The target is an SMP-30/Gluconolactonase/LRE-like region domain-containing protein from leotiomyceta.

Target sequence: MEAELPFAHEAGVYFPDQDSLFVTSNRCKIQEIDDDAIMIHKLVRERDGKWTKSKIDADIPMANGGVNYLNGVLFCAQGHHSTKGGLVLMDARPPYRVQTLVNSYHGRRFNSLNDVVIKSDGSVWFTDPVYGSEQGFCPKPQLPNQLYRFEPDTGNIRAVADGFGRPNGLCFSPDEQTLYVTDTDWVHGDGTIDDTRASTIYAFDVIQRSGADFLANRRVFAMADTGIPDGIKCDTVGNVFSGCGDGLNVWSAGGTLIGKILVPGGVANFCFGRSGELFLLNETKFWVAKIASSIRGALLEGMGIGCDESKQK

Starting minibinder sequence: MTIRILVNDPRRLPPVRSLEMVEDGEARPVDEVEVDRDDLRPGDEIVIDIDVDGDRARARVRIRRRR

Backbone model:
Amino acid sequence: MEAELPFAHEAGVYFPDQDSLFVTSNRCKIQEIDDDAIMIHKLVRERDGKWTKSKIDADIPMANGGVNYLNGVLFCAQGHHSTKGGLVLMDARPPYRVQTLVNSYHGRRFNSLNDVVIKSDGSVWFTDPVYGSEQGFCPKPQLPNQLYRFEPDTGNIRAVADGFGRPNGLCFSPDEQTLYVTDTDWVHGDGTIDDTRASTIYAFDVIQRSGADFLANRRVFAMADTGIPDGIKCDTVGNVFSGCGDGLNVWSAGGTLIGKILVPGGVANFCFGRSGELFLLNETKFWVAKIASSIRGALLEGMGIGCDESKQK
Amino acid sequence: MTIRILVNDPRRLPPVRSLEMVEDGEARPVDEVEVDRDDLRPGDEIVIDIDVDGDRARARVRIRRRR
């Protein structure tokens, strides 16, 4: 399985101080355990420009999306028949210790967490579609396909949006007044495709009501014309980037397509690197694209985690 | 292998300056990509034909224009 491992599928969590990123693989069948697995790899860019890939041995059941959090990676653990999924924080350095932050909605296990983003107030927003059950590694779902907001310091959790087919990627605009959420209902976990189902980026206004965040004014922002809009992120000026079936697609904040990086096999997810860098996850391949050095990811910029915007290559 | 960059809004399009292909943990840098931005029109594609020969990768860059 080594030579054709689709190691570059989801997550894409970059650490500038290590010049490294963590990725999660596509689903693989492991014959020794007669079961499905998802592997976590750390990709390190060495001083000579060569990359090394090493498997991370961390107890995170079927990890999928992830985000920078508390000097580590907060993963979406989809779970397994025998083990609940949830939000799992992993250290970014050896020995990669893990800590589960939440694994249920008031005692009901999540379906199969897909992607996650952090708001500047520390709240954690994540999607919970039924892909794990449809792919056969999770039990029958107990919850709707919906989006949650979690407060780690209090333990409070709220469902904040529903009515999705299959909620997938999500990101805030740089000012956090807009939340973008992809709906990938176009493809189900058994691989069936239906052109009449969503391959859509929704936008929501993030508003304050009664001292809490609410989502309002759901609207179609854009539709991916090829495959699904999987991973999604903004740059610091509000352009919206999404990994799609034909590659990386880029829209203005007004929903106008700016352009695409067309990659055979598509891009499921990606992340920003240092100023002007994009790391594109292309299954068995991984791409480093350098674009205009003024382009930076909104999330890393807002977090201030080791980003040095003065560095140029 | 062919990477293409669709130009839909050339005034907003950030230039792609370089590519690096990493496959099975081995990096193969691709030659720097440089395109005169004054020549780009909506609907253009910057076509990057990558020829992998062992542990090397060479790139040919051209603009494909819609009719």

Nothing here is measured; structures and outcomes alike are computed predictions.

## Mutant 1: V16->I and S18->E

With V16->I and S18->E, binding is expected to increase over the starting design. Binder loop residue V16 only grazes the target, whereas isoleucine settles against target I261, A289 and I291, plausibly filling this hydrophobic patch better. Binder E18 keeps the backbone hydrogen bond to target K290 and now lies against it too. Either could be responsible, and both pass into the current lead.

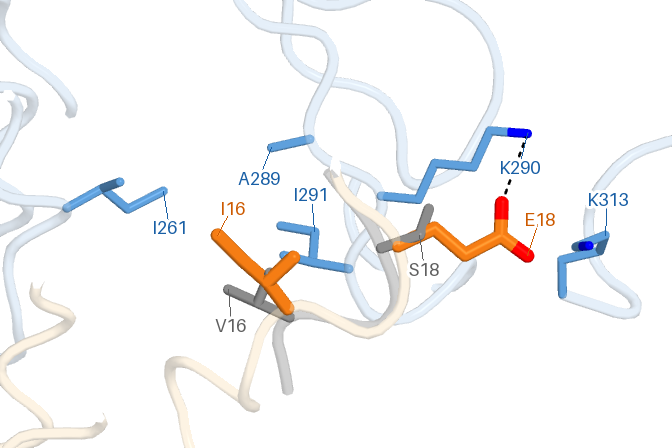
V16->I and S18->E near target I261, A289, K290 and I291, with old side chains gray, new ones orange and target residues blue. Throughout, dashed lines are the polar contacts of just the one model drawn; only those that persist from model to model count as bonds in the text.

## Mutant 2: I3->A and I16->V

The I3->A, I16->V mutant's predicted grip is far looser than the current lead's. In the lead, I3 on the first strand meets target V263 and W287, which alanine would struggle to reach, while valine undoes the earlier loop substitution. The mutant cannot be placed reliably, so lost hydrophobic contact is only an inference.

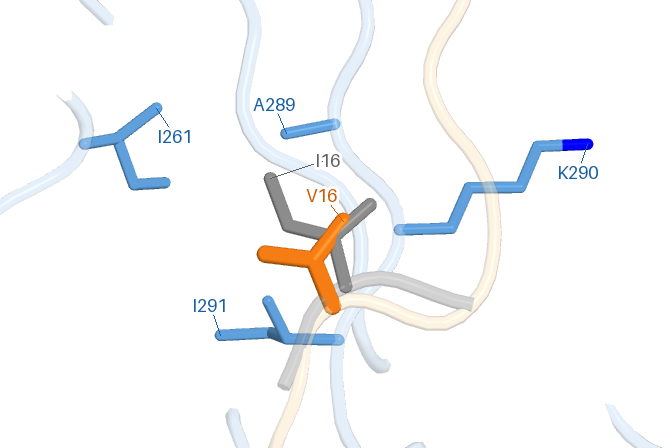
I16->V beside target I261, A289, K290 and I291.

## Mutant 3: R17->H and L19->I

One would expect R17->H with L19->I to bind more weakly than the current lead. Binder R17 hydrogen-bonds to the backbone of target K290 and I291, and binder L19 rests on target W287 and A289. No dependable complex emerges, but histidine's shorter reach or isoleucine's branching near the backbone may suit this second strand poorly.

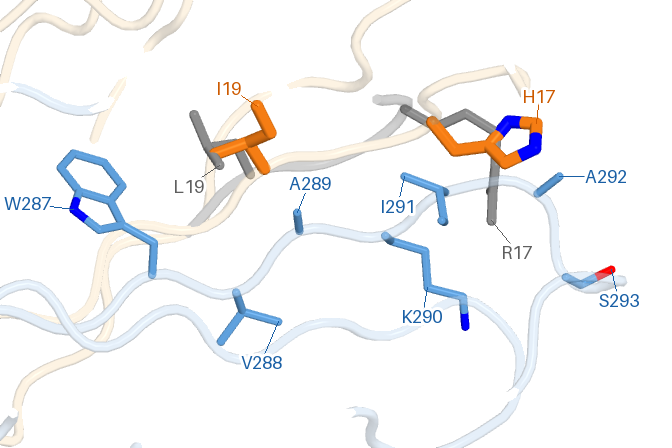
R17->H and L19->I along target W287 through S293.

## Mutant 4: R4->Q and I16->L

Against the current lead, R4->Q with I16->L likely loses on predicted binding. Binder R4 pairs its backbone with target L262 and leans against it, while binder I16 occupies the patch around target A289. Glutamine is shorter than arginine and leucine branches differently from isoleucine, so either might fit less well, though the mutant's placement is uncertain.

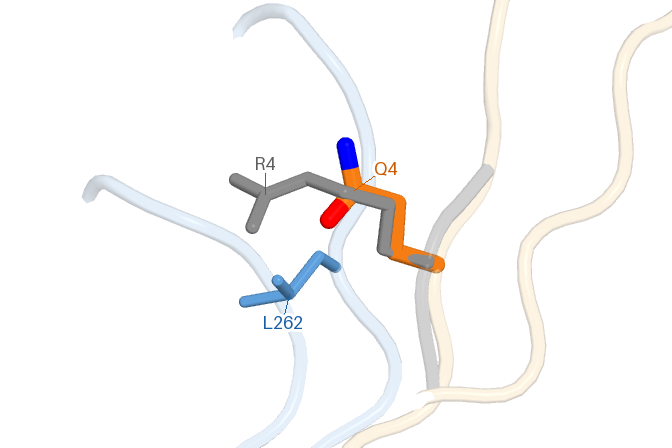
R4->Q next to target L262.

## Mutant 5: E26->V and A27->S

E26->V with A27->S is a large predicted gain for binding. On the binder's third strand, A27 only brushes target G49 and W51, whereas serine sits against target K50. Binder position 26 makes no lasting contact either way, although valine may favor the strand conformation. A salt bridge also appears between binder E23 and target K285. The contributions cannot be separated, and both substitutions join the current lead.

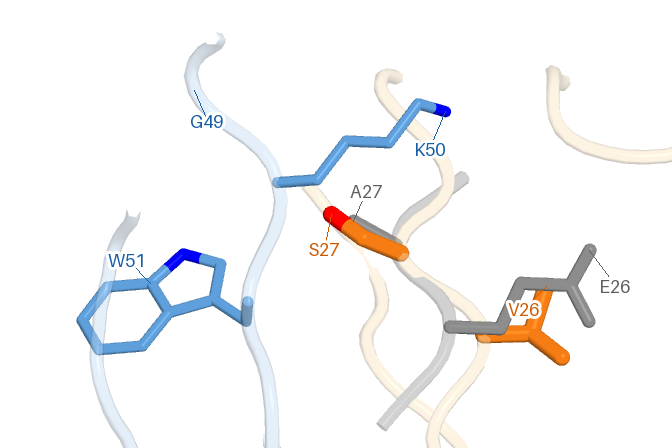
E26->V and A27->S with target G49, K50 and W51.

## Mutant 6: L13->I and E45->R

Once L13->I and E45->R are made, binding is expected to fall sharply from the current lead. Binder loop residue L13 nestles against target V250 and G259, while E45, on the binder's fourth strand, skims target L262. Altered branching could spoil the loop's fit, or the charge reversal could unsettle the binder; there is no reliable complex to decide.

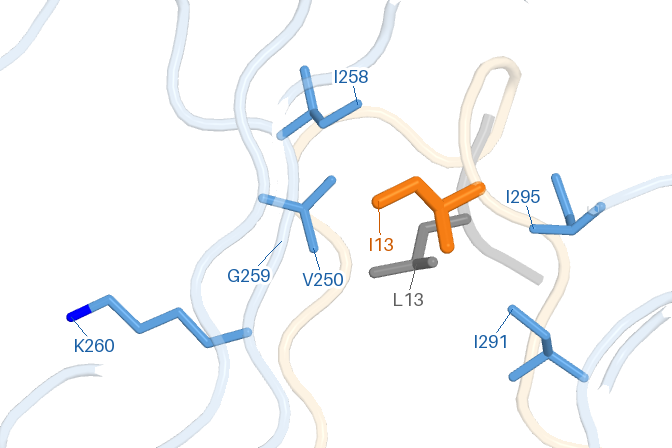
L13->I among target V250, I258, G259, K260, I291 and I295.

## Mutant 7: L6->F and V22->T

With L6->F and V22->T, the modelled grip is much looser than the current lead's. Phenylalanine keeps leucine's contacts with target K260 and adds target L257 and L262, yet binder M1 loses target P264 and K285, and binder I3 loses target V263. Threonine retains valine's contacts with target W51 and F286 but brings a hydroxyl to an aromatic surface. Either cost might outweigh the added contacts.

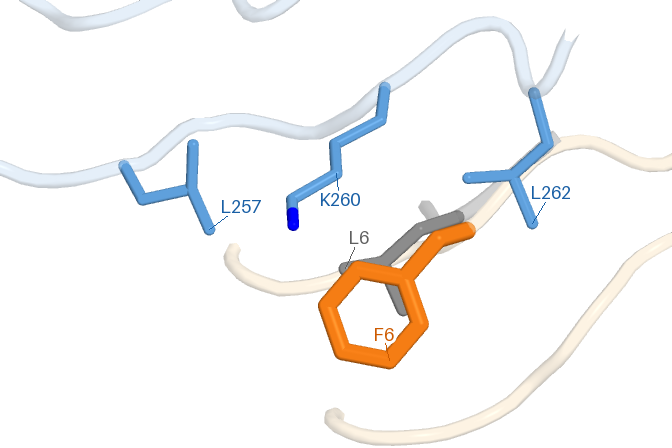
L6->F beside target L257, K260 and L262.

## Mutant 8: E18->I and S27->A

One would expect E18->I with S27->A to bind about as tightly as the current lead, which is retained. Binder residue 18 leaves target K290 for W287, and binder L19 moves from target W287 and A289 to V288, suggesting a slipped strand register. Binder residue 27 trades target K50 for W51. The new contacts may simply offset those lost.

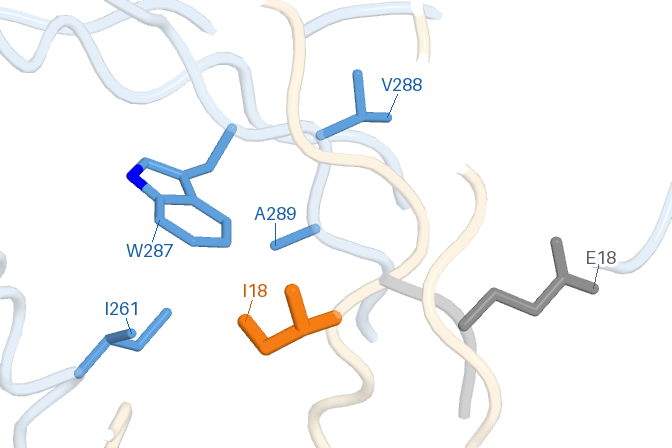
E18->I near target I261, W287, V288 and A289, with the old binder laid onto the new pose.

## Mutant 9: R4->D and I16->Y

R4->D with I16->Y is predicted to lose heavily to the current lead. Aspartate would put a short, charged side chain where binder R4 lies along target L262. Tyrosine may be too bulky where binder I16 meets target A289 and I291. Both readings are tentative, since the mutant has no well-defined binding mode.

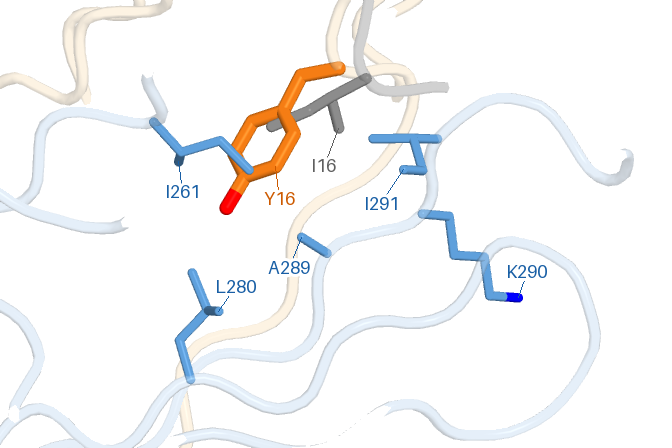
I16->Y among target I261, L280, A289, K290 and I291.

## Mutant 10: L6->W and D9->I

L6->W with D9->I is a large computed loss against the current lead. Binder L6 and D9 touch target K260 and I258, respectively, and hydrogen-bond to them through the backbone. The mutant's position is unresolved. Tryptophan might crowd the first strand, consistent with the phenylalanine mutant, or isoleucine might distort a loop that accommodates aspartate.

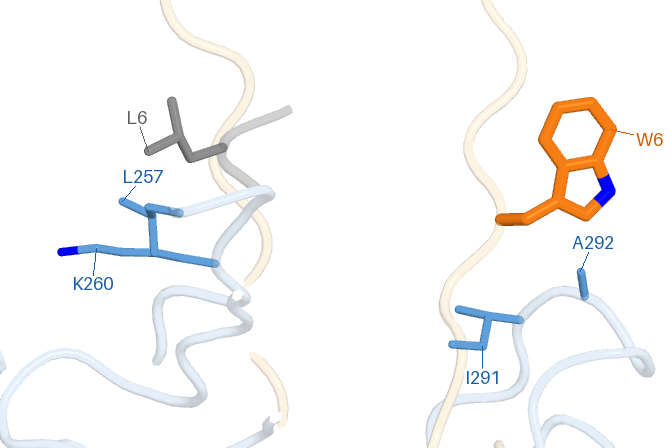
L6->W with target L257, K260, I291 and A292, the mutant laid onto the earlier design's pose.

## Mutant 11: L13->T and E18->Q

With L13->T and E18->Q, binding is expected to drop far below the current lead's. Threonine gives up leucine's contacts with target V250 and G259 for a hydrogen bond to the target I258 backbone. Glutamine preserves the contacts with target K290 but removes a complementary charge. Binder I16 and L19 also lose target I291 and W287, respectively, and binder E23 loses its salt bridge. A new hydrogen bond seems poor compensation.

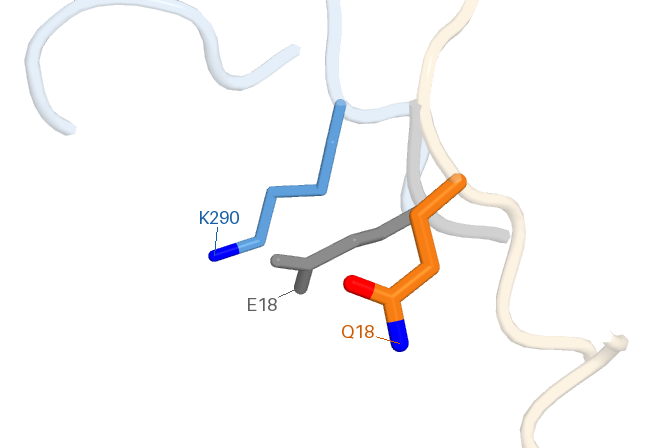
E18->Q beside target K290.

## Mutant 12: R11->E and E20->L

The R11->E, E20->L mutant's predicted grip is tighter than the current lead's. Leucine keeps glutamate's backbone hydrogen bond to target V288 and adds nonpolar contact with it, although binder I16 slips off target I291. Binder loop position 11 has no persistent contact before or after. Hydrophobic burial is a plausible explanation, but the charge changes could also matter. Both substitutions are carried forward.

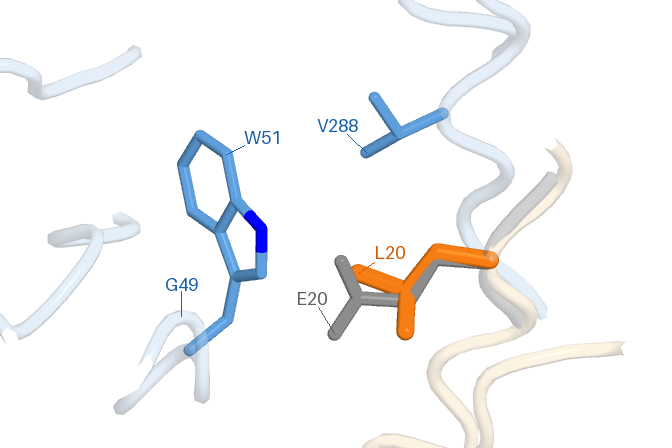
E20->L near target G49, W51 and V288.

## Mutant 13: I5->E and L19->F

One would expect I5->E with L19->F to bind far more weakly than the current lead. Binder I5 hardly reaches target K260, so a charge there might instead disturb the binder's own fold. Phenylalanine may overfill the space binder L19 occupies against target W287 and A289. No trustworthy arrangement emerges to test either idea.

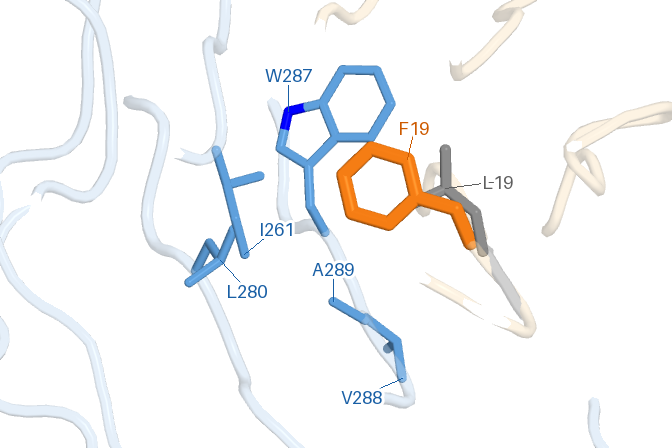
L19->F among target I261, L280, W287, V288 and A289.

## Mutant 14: M1->N and L20->M

M1->N with L20->M likely ties on predicted binding, so the current lead stays. Binder M1 contacts target P264, K285 and W287, whereas asparagine merely grazes K285. Binder M20 keeps the backbone bond to target V288 without leucine's packing. The contacts do not explain why these losses cost so little.

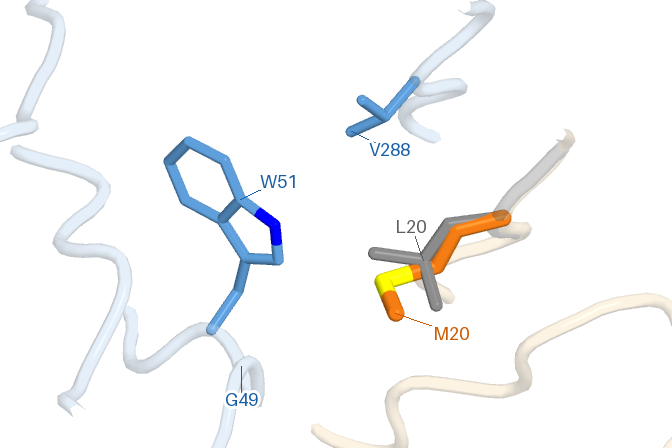
L20->M near target G49, W51 and V288.

## Mutant 15: D9->S and M21->I

D9->S with M21->I is predicted to be roughly binding-neutral, and neither is kept. Serine preserves aspartate's contact and backbone bond with target I258. Isoleucine stays on target W287 but lacks methionine's contact with target K285, while binder I3 and I16 lose target V263 and I261, respectively. The surviving backbone pairing and aromatic contact may be enough.

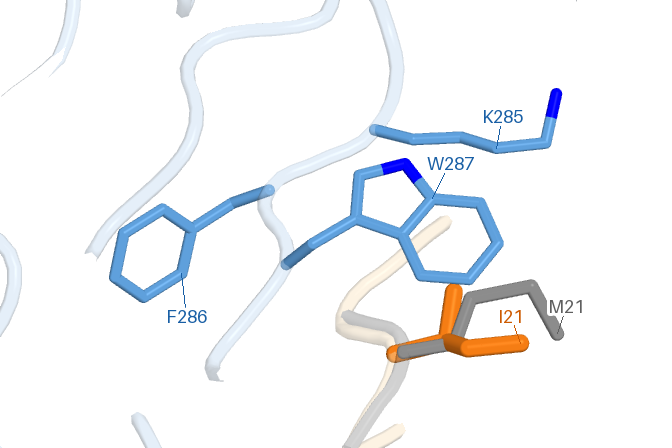
M21->I beside target K285, F286 and W287.

## What this target wants

The best design overall is mutant 12, predicted to bind far better than the start. It carries R11->E, V16->I, S18->E, E20->L, E26->V and A27->S.

Final sequence: MTIRILVNDPERLPPIRELLMVEDGVSRPVDEVEVDRDDLRPGDEIVIDIDVDGDRARARVRIRRRR

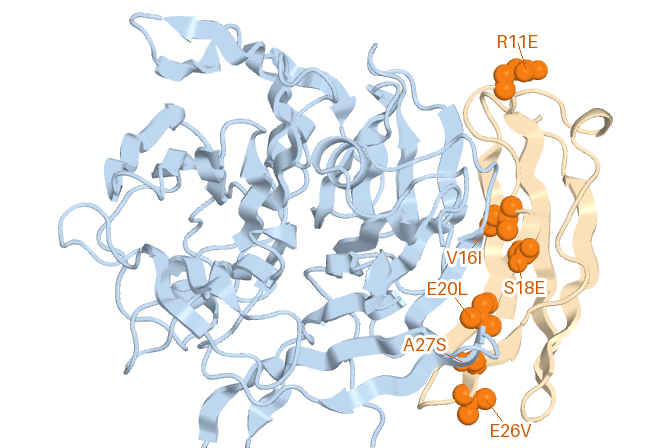
The final complex, with the target pale blue, the binder pale orange and side chains that differ from the start as orange spheres.

The predictions favor backbone pairing along two stretches of the target: binder R4, L6, N8 and D9 follow target L257 to L262, and binder R17, E18, L20 and V22 follow target F286 to K290.

Around that framework, they favor medium-sized hydrophobic side chains on the binder: I3, L19 and M21 against target W287, L13 against target V250, I16 against target I261 and A289, L20 against target V288, and V22 against target W51 and F286. The favored design also sets binder E18 and E23 beside target K290 and K285, and a small S27, following V26, beside target K50. Binder positions 1, 9, 18, 20, 21 and 27 tolerate some change.

Because every substitution comes paired, the warnings are inferences: the predictions disfavor aromatics at binder positions 6, 16 and 19, shorter side chains at 3 and 4, beta-branching at 13, and a negative charge at 5.